A tyrosine on one of the target's helices offers a binder two things at once, a ring to lie against and a hydroxyl to hydrogen-bond with. It belongs to an HTH luxR-type domain-containing protein from Gammaproteobacteria, and the binder is an antibody Fv. All structures and changes in binding here are predictions, with nothing measured.

Target: MGNESQVITIEIIIEQYGAALWRLATTMEFDRTKCEDLYQNMLIAIWQALPKLREQIHLKAYIFRIARNRAISHLAYETNQQDKVTLDFDVPFDANPITELLVQKRQQQLLAAIQALPLGQREVIALYFEGFSYAEIAEVLQISENNVGVRISRAGSKLSEILLP

Starting antibody: VH: QVQLVQSGAEVKKPGSSVKVSCKASGGDLFFGDIIWVRQAPGQGLEWMGRIMLLMVNMNYAQKFQGRVTITADKSTTTAYMELSSLRSEDTAVYYCARLYPGQVHPYTVDWGQGTLVTVSS VL: DIQMTQSPSTLSASVGDRVTITCRASQSVSGGVAWYQQKPGKAPKLLIYKTENLESGVPSRFSGSGSGTEFTLTISSLQPDDFATYYCQQEYSFPVTFGQGTKLEIK

A model of the two together, with the target as the first chain:
């Protein structure tokens, strides 16, 4: 029992995927405090799903599907709150998503460009940059691989326009 | 069609390093992944790692972690693979290949011609 | 990592024969497999992607099938140009993994 195959814990998932999950959150939520909340909600949802995670053949895809679903719910909630809050200051969505002094200016520009994409394109390109294959992205988002390819192509065209004059 | 042209064959001594180049021509490499695959004499294909050209993001096979470095120069559309602490078992043909997004192929692979690296005393 | 196991490792056949090469994955690969042909001194050439789709310019005598963990490459009527080594590759996840190869030799 004690030396059986690894028991998946939240600590193992954070060690392996925590940085990638944080980067996913930053592509979905621009406000640092709200992004930290989203990230914590992703981790909570993953923690609650641990029994099912241990049964999955495609563990990484399942983890990121949980995280993605929380990000969609977060965006829906924030859209409703934004619609009800009038006369707020415009939040510079591309001004301060990460706020790290060690982050290269070009990497900050790339994140801002990703954040400017429509949601469907943003999702695929964010996962693509984390090293997911088309098949894995299709599994996470529950769409066809052809649809993944179309969305990546469109995201790439827009990113080229923004980043490479 | 993208063409990948690799640097020429090399003979190296054990303990040294080799750096193989892979220059792409034609097509837009903005969204291309460059992968590296090697093939020892009489053996099969072995994936070593990849680099995503748009972001500085590399993934290496665990077998090569710590010995392989994959880099790219976007201005010259050239990728590099450096393997350190060479041993005789590293004698192989080293290939670069390109993967890029497309509607018909989730992965489309254009291969370089291969670079023979021989490690001998 | 997803391991790919091909069988047979060597196959002897005559021109006109129907040949089948099998590839088994250590776990389900929902993206399917690719098949490559490699001749001595040459880089691999893509034949089939996503299990059953023929790459442009590849003769129709090549076909692929399978799902889950079991995949096959079939050559319906072997031609002299088909004597080569064949590799499968899983298209699901990184690291990219290949079968060990099947050498198709003239009988």
């Amino acid at each position: 029992m004690g030396n059986e195959s690894q028991v998946i814990t939240i600590e193992i998932i954070i060690e392996q995927y925590g940085a990638a999950l944080w980067r996913l959150a930053t592509t979905m939520e621009f406000d640092r405090t709200k992004c930290e909340d989203l990230y914590q909600n992703m981790l909570i949802a993953i923690w609650q799903a641990l029994p099912k995670l241990r049964e999955q053949i495609h563990l990484k895809a399942y983890i990121f599907r949980i995280a993605r679903n929380r990000a969609i719910s977060h965006l829906a909630y924030e859209t409703n709150q934004q619609d009800k809050v009038t006369l707020d200051f415009d939040v510079p969505f591309d001004a301060n998503p990460i706020t790290e002094l060690l982050v290269q200016k070009r990497q900050q520009q790339l994140l801002a460009a990703i954040q400017a994409l429509p949601l469907g394109q943003r999702e695929v390109i964010a996962l693509y940059f984390e090293g997911f294959s088309y098949a894995e992205i299709a599994e996470v988002l529950q769409i066809s691989e052809n649809n993944v390819g179309v969305r990546i192509s469109r995201a790439g065209s827009k990113l080229s326009e923004i980043l490479l004059p | 069609q993208v063409q990948l042209v690799q640097s020429g064959a090399e003979v190296k001594k054990p303990g040294s390093s080799v750096k193989v180049s892979c220059k792409a021509s034609g097509g837009d490499l903005f969204f291309g992944d460059i992968i590296w695959v090697r093939q020892a004499p009489g053996q099969g294909l072995e994936w070593m790692g990849r680099i995503m050209l748009l972001m500085v993001n590399m993934n290496y096979a665990q077998k090569f972690q710590g010995r392989v470095t994959i880099t790219a120069d976007k201005s010259t559309t050239t990728a590099y693979m450096e393997l350190s602490s060479l041993r005789s078992e590293d004698t192989a043909v080293y290939y670069c290949a390109r993967l890029y997004p497309g509607q018909v192929h989730p992965y489309t692979v254009d291969w370089g011609q291969g670079t023979l690296v021989t490690v001998s005393s | 990592d997803i391991q790919m196991t091909q069988s047979p490792s060597t196959l002897s056949a005559s021109v006109g024969d129907r040949v089948t090469i099998t590839c088994r994955a250590s776990q389900s690969v929902s993206g399917g497999v690719a098949w490559y042909q490699q001749k001595p001194g040459k880089a691999p050439k893509l034949l089939i992607y996503k299990t059953e789709n023929l790459e442009s310019g590849v003769p129709s005598r090549f076909s692929g099938s399978g799902s889950g963990t079991e995949f096959t490459l079939t050559i319906s009527s072997l031609q002299p140009d088909d004597f080569a080594t064949y590799y499968c590759q899983q298209e699901y996840s990184f690291p990219v993994t290949f079968g060990q190869g099947t050498k198709l030799e003239i009988k």

Numbering runs sequentially along each chain. Each step makes one or more swaps in the parent, the best design so far.

How does light-chain Ser93→Asp affect predicted binding? Unfavourably: binding suffers. This CDR-L3 serine rests against target Glu136, so an aspartate may bring like charges together. The variant has no reliable pose in which to check.

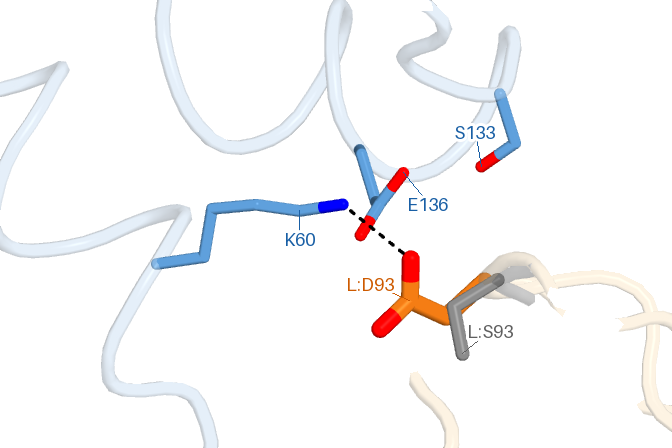
Light-chain Ser93→Asp near target Lys60, Ser133 and Glu136, with the old side chain gray, the new one orange and the target blue. These views use one predicted model apiece and draw its polar contacts as dashes; some don't hold up in repeat predictions, and the text doesn't count them.

Does heavy-chain Gly102→Arg + light-chain Lys50→Gln gain or lose predicted affinity? It loses affinity. Gly102 in CDR-H3 grazes target Tyr134 and Gly149, while Lys50 in CDR-L2 brushes Glu145 and Asn146. Arginine may crowd the first spot, and glutamine removes a favourable charge from the second, but the variant's placement is too uncertain to tell.

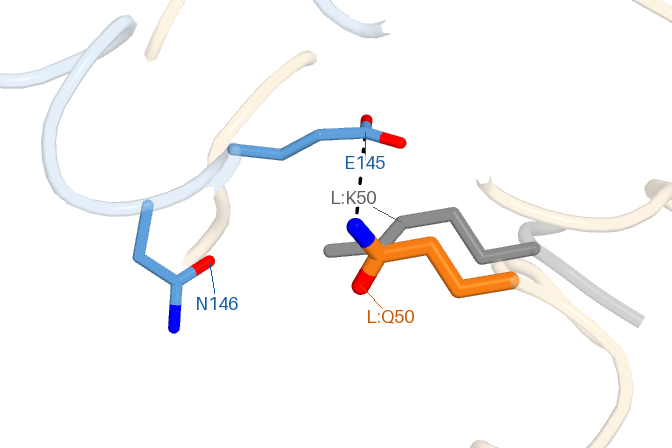
Light-chain Lys50→Gln beside target Glu145 and Asn146.

Is heavy-chain Met52→Ser + light-chain Glu91→Leu expected to bind less well than the parent? Yes, less well, and no dependable pose emerges. Met52 in CDR-H2 lies against target Tyr128 and Phe129, rings that a short, polar serine would cover poorly. Glu91 only skims target Ser133 and Ala135, though its replacement could also contribute.

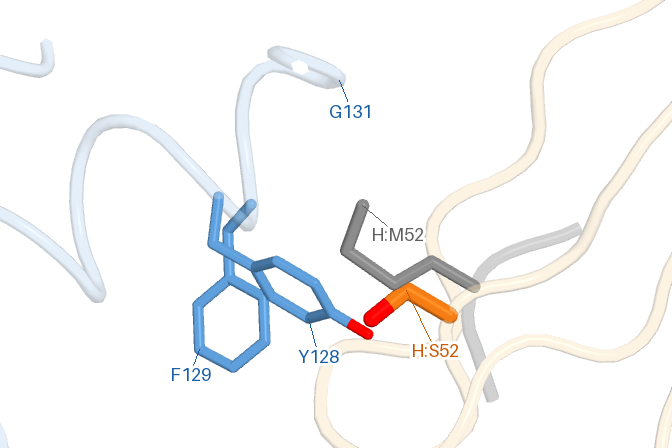
Heavy-chain Met52→Ser with target Tyr128, Phe129 and Gly131.

Would heavy-chain Tyr100→Phe + light-chain Phe94→Trp make a stronger or weaker binder in the model? Neither; it is comparable. Position 100 has no lasting target contact either way. In CDR-L3, Phe94 grazes target Gly131 and Ser133, whereas tryptophan hydrogen-bonds to the Gly131 backbone. Heavy-chain Phe31 also reaches target Ile125, but heavy-chain Asn57 loses its bond to target Phe129, so gains and losses may cancel.

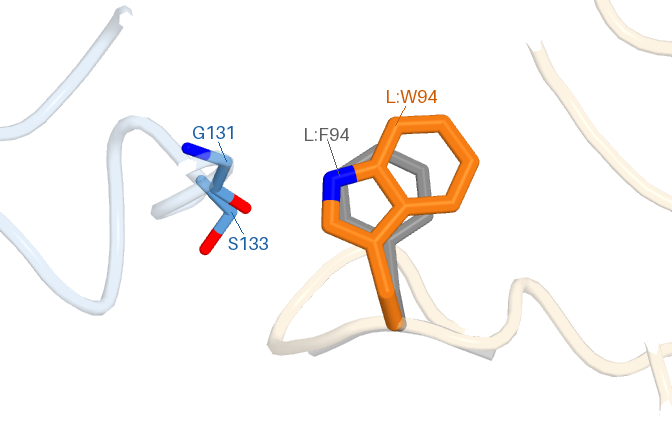
Light-chain Phe94→Trp beside target Gly131 and Ser133.

What is the computed effect of heavy-chain Phe31→Tyr? Neutral: binding is essentially unaltered. The CDR-H1 phenylalanine sits against target Gly156 and Leu159, while tyrosine holds no steady contact, and neighbouring Phe30 lets go of target Ser160. These contacts appear to be dispensable.

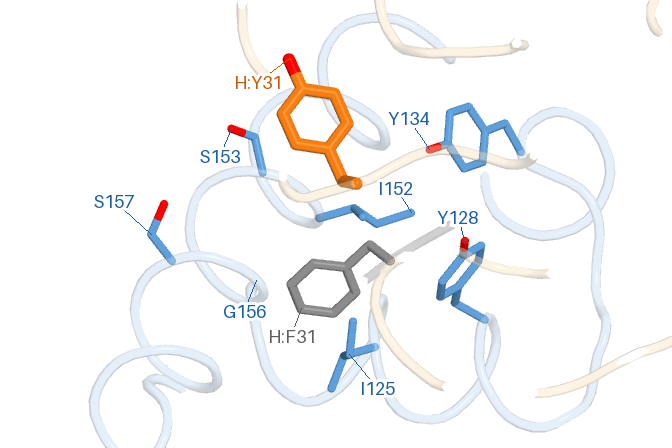
Heavy-chain Phe31→Tyr among target residues including Ile125, Tyr128 and Gly156.

Is affinity predicted to rise or fall with heavy-chain Phe31→Met + light-chain Ser93→Arg? It falls, leaving no trustworthy pose. Methionine replaces the ring against target Gly156 and Leu159, and arginine might be expected to pair with target Glu136. Yet both charges at position 93 have now appeared in poorer variants. A small, neutral residue may fit best there, although the methionine could be responsible here.

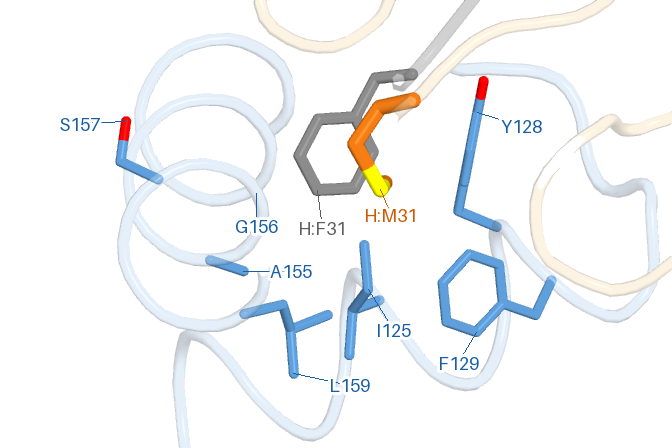
Heavy-chain Phe31→Met near target Ile125, Tyr128, Gly156 and Leu159.

Does heavy-chain Met55→Trp + Asn57→Val bind less well in the model? Yes, it does. In CDR-H2, Met55 nestles against target Leu110 and Phe129, and Asn57 hydrogen-bonds to the Phe129 backbone. Valine's side chain cannot make that bond, and rigid tryptophan may not fit where methionine does. The new arrangement is unresolved.

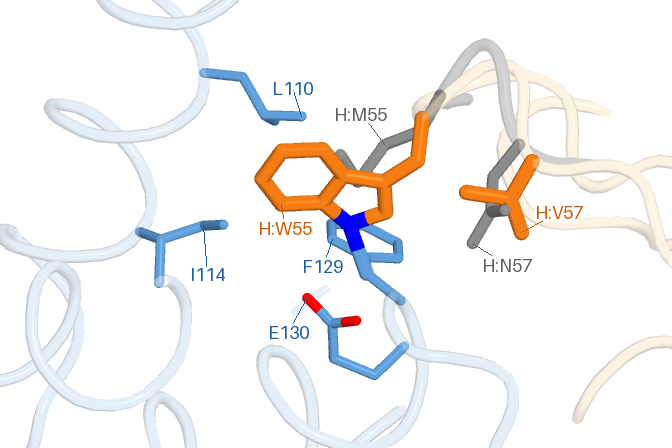
Heavy-chain Met55→Trp + Asn57→Val with target Leu110, Ile114, Phe129 and Glu130.

With heavy-chain Pro106→Asp, is the predicted binder stronger or weaker? Neither; it is much as before. The CDR-H3 proline leans on target Tyr134, a nonpolar contact that aspartate would seem ill suited to replace. The variant cannot be placed with confidence, so the tolerance is unexplained.

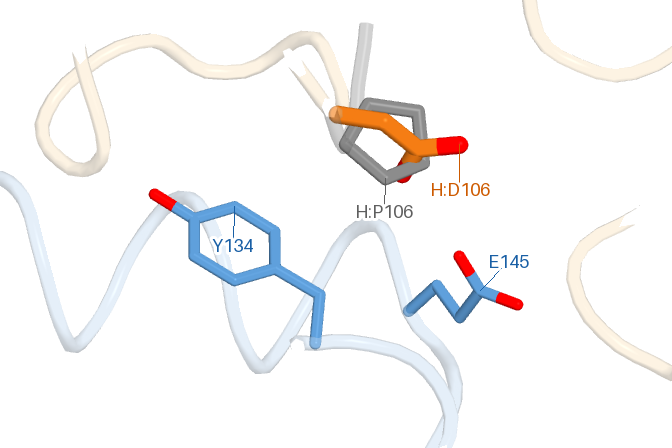
Heavy-chain Pro106→Asp near target Tyr134 and Glu145.

How does modelled binding respond to heavy-chain Leu53→Gly? Favourably: it improves, and this variant becomes the parent. Neither residue keeps a target contact, though light-chain Lys50 now settles against target Glu145. Glycine may let CDR-H2 relax, but the contacts do not establish a cause.

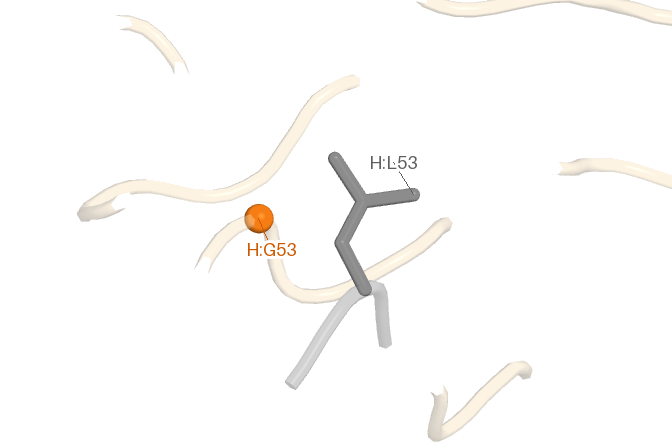
Heavy-chain Leu53→Gly, with no target residue close enough to draw.

Does light-chain Glu91→Arg + Tyr92→Phe gain or lose computed affinity? It loses affinity, and its pose is uncertain. Tyr92 in CDR-L3 hydrogen-bonds to target His58 and Glu139, lies against His58, Ala135 and Glu136, and bonds to Ser133 through its backbone. Phenylalanine keeps the ring but lacks the hydroxyl, a plausible cost. The charge reversal at position 91, which grazes Ala135, may matter too.

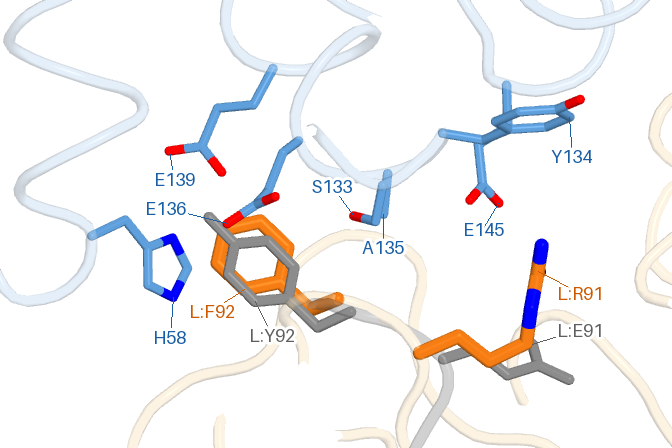
Light-chain Glu91→Arg + Tyr92→Phe amid target His58, Ser133, Ala135, Glu136 and Glu139.

Should heavy-chain Val104→His + light-chain Tyr92→Leu be expected to bind less well? Yes, less well. Val104 in CDR-H3 has no regular target contact, whereas leucine removes both the ring and the hydroxyl that engage target His58 and Glu139. That makes Tyr92 the likelier source, though no clear pose confirms it.

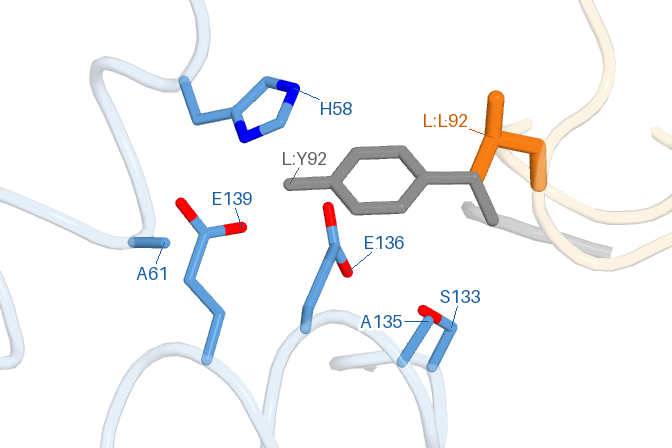
Light-chain Tyr92→Leu near target His58, Ala135, Glu136 and Glu139.

Would you predict a stronger or weaker binder from heavy-chain Val56→Asp + Gly102→Met? Weaker, with no credible pose. Neither original residue touches the target steadily in this parent, so lost contacts offer no explanation. As with the earlier arginine, CDR-H3 may need glycine's small size or flexibility, but the new charge in CDR-H2 is another candidate.

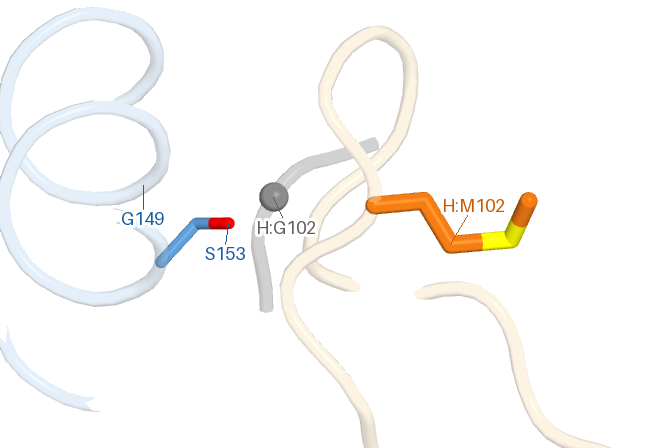
Heavy-chain Gly102→Met near target Gly149 and Ser153, with the variant laid onto the parent's pose.

What does heavy-chain Arg50→Asp do to predicted binding? It is strongly unfavourable: binding suffers greatly. This CDR-H2 arginine lies against Gly131 in a target loop. Aspartate is much shorter and oppositely charged, so it probably cannot reach or complement the backbone there, though its position cannot be pinned down.

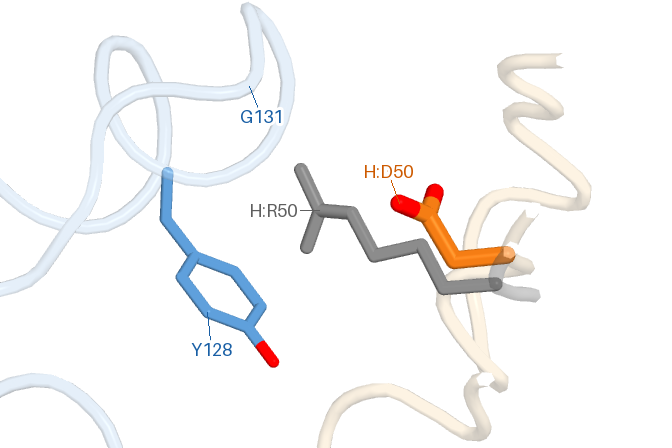
Heavy-chain Arg50→Asp with target Tyr128 and Gly131.

Is modelled affinity gained or lost with light-chain Gly31→Thr + Tyr92→Arg? It is lost, along with any well-defined pose. Gly31 in CDR-L1 skims target Ala135 and Glu145, where threonine adds bulk. Arginine could in principle pair with target Glu136 or Glu139, but it lacks tyrosine's ring and hydroxyl. Every Tyr92 replacement has fared worse, always alongside another swap.

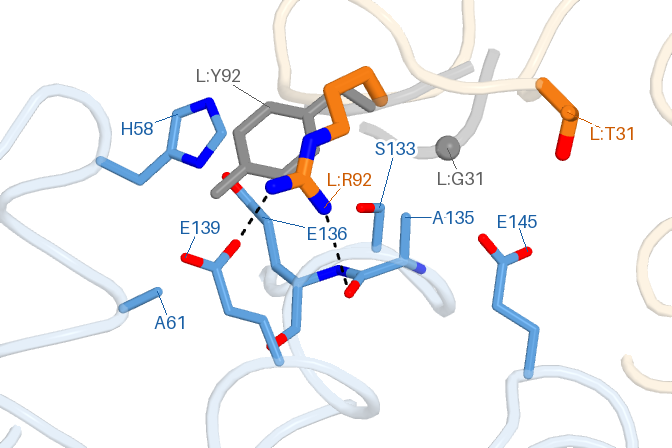
Light-chain Gly31→Thr + Tyr92→Arg near target His58, Ala135, Glu136, Glu139 and Glu145.

Is heavy-chain Phe30→His + light-chain Ser28→Asn predicted to bind less well than the parent? No, it binds better and becomes the parent. Phe30 rests on target Ser160, while histidine only brushes Gly156, Ser157 and Ser160. In CDR-L1, asparagine keeps serine's backbone hydrogen bond to target His58 and adds contact with Ile57. Heavy-chain Phe31 also reaches target Tyr128 and Phe129, and heavy-chain Pro101 meets target Ser153. The fit may be closer overall, but neither swap can claim the credit alone.

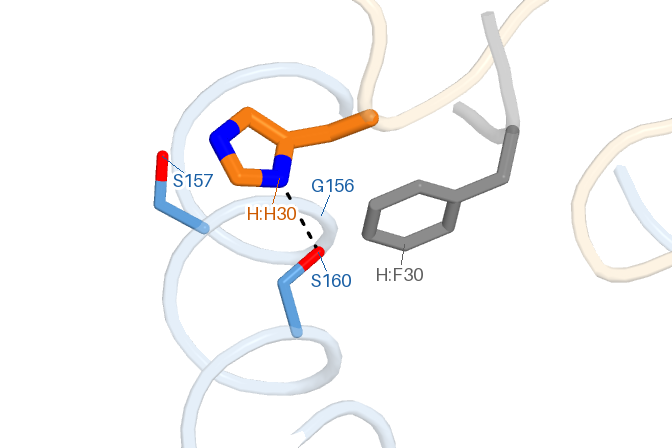
Heavy-chain Phe30→His beside target Gly156, Ser157 and Ser160, with the parent laid onto the variant's pose.

If heavy-chain Asp33→Trp is made, is the computed binder stronger or weaker? Weaker. The CDR-H1 aspartate hydrogen-bonds to target Tyr128, whereas tryptophan presses against Tyr128, Phe129 and Gly131, and the pose shifts. Heavy-chain Pro101 gains contacts, including a backbone bond to target Ser153, but heavy-chain Phe31 leaves Tyr128 and heavy-chain Lys74 leaves target Leu164. The added nonpolar surface apparently fails to repay the lost bond and displacement.

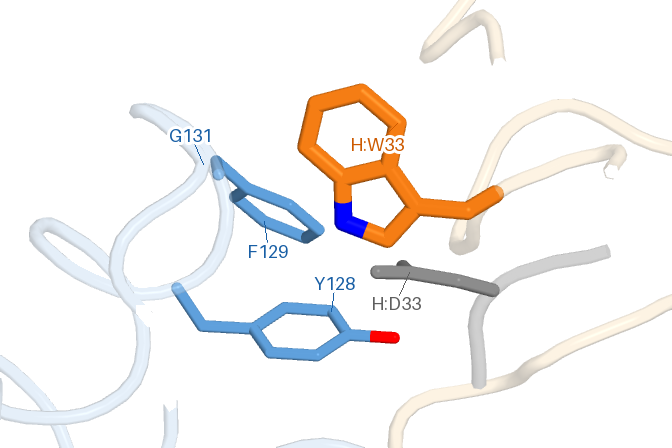
Heavy-chain Asp33→Trp with target Tyr128, Phe129 and Gly131.

How would you characterise the predicted effect of light-chain Val96→Phe? Strongly favourable: binding improves greatly, and the swap is kept. The CDR-L3 valine makes no sustained target contact, while the longer phenylalanine reaches target Ser133. Its ring probably fills a gap, outweighing heavy-chain Pro101's lost contact with target Ser153.

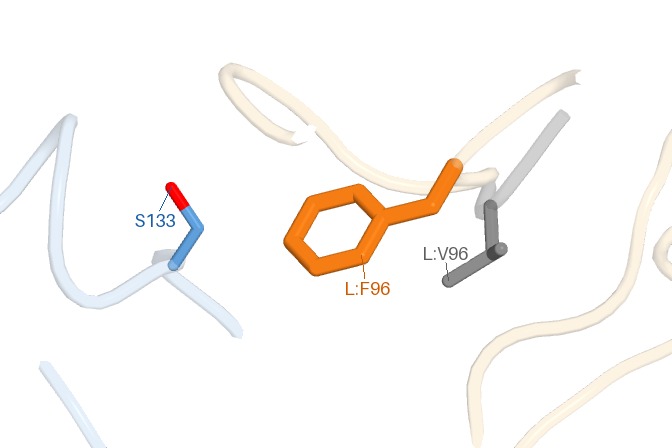
Light-chain Val96→Phe beside target Ser133.

The best design therefore carries heavy-chain Phe30→His + Leu53→Gly and light-chain Ser28→Asn + Val96→Phe. It is predicted to bind far better than the starting antibody, with a confidently modelled interface.

Final antibody: VH: QVQLVQSGAEVKKPGSSVKVSCKASGGDLHFGDIIWVRQAPGQGLEWMGRIMGLMVNMNYAQKFQGRVTITADKSTTTAYMELSSLRSEDTAVYYCARLYPGQVHPYTVDWGQGTLVTVSS VL: DIQMTQSPSTLSASVGDRVTITCRASQNVSGGVAWYQQKPGKAPKLLIYKTENLESGVPSRFSGSGSGTEFTLTISSLQPDDFATYYCQQEYSFPFTFGQGTKLEIK

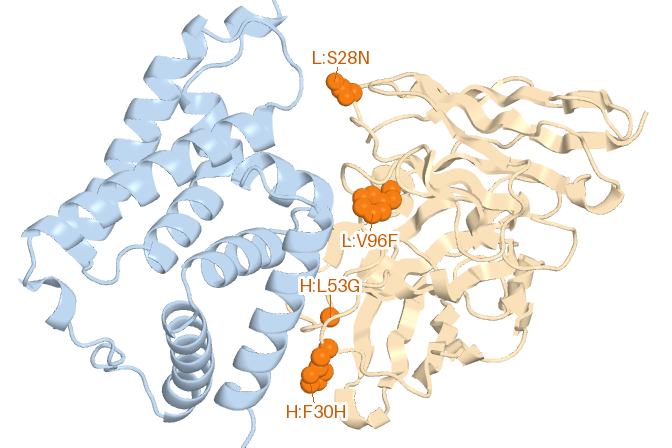
The final complex, with the target pale blue, the antibody pale orange and side chains that differ from the start as orange spheres.

What does this target want from a binder? The predictions favour a close fit along its stretch from Tyr128 to Glu139. On the heavy-chain side, that means a small hydrogen-bonding partner for target Tyr128 (Asp33), a long, positive side chain bonding to the target Gly131 backbone (Arg50), and nonpolar cover for target Tyr128 and Phe129 (Met52, Leu54), with Asn57 bonding to the backbone alongside. Glycine is preferred to leucine at heavy-chain position 53.

On the light-chain side, they favour aromatic rings against target Ser133 (Phe96, with Phe94), a small, neutral partner for target Glu136 (Ser93) and, on the evidence of paired swaps, a ring with a hydroxyl for target His58 and Glu139 (Tyr92). Heavy-chain His30 and light-chain Asn28 are supported only together.

The predictions argue most clearly against aspartate at heavy-chain 50 or light-chain 93 and tryptophan at heavy-chain 33, and more tentatively against replacing light-chain Tyr92 or enlarging heavy-chain Gly102. Extra bulk seems to pay where it fills empty space, and to cost where it displaces a polar partner.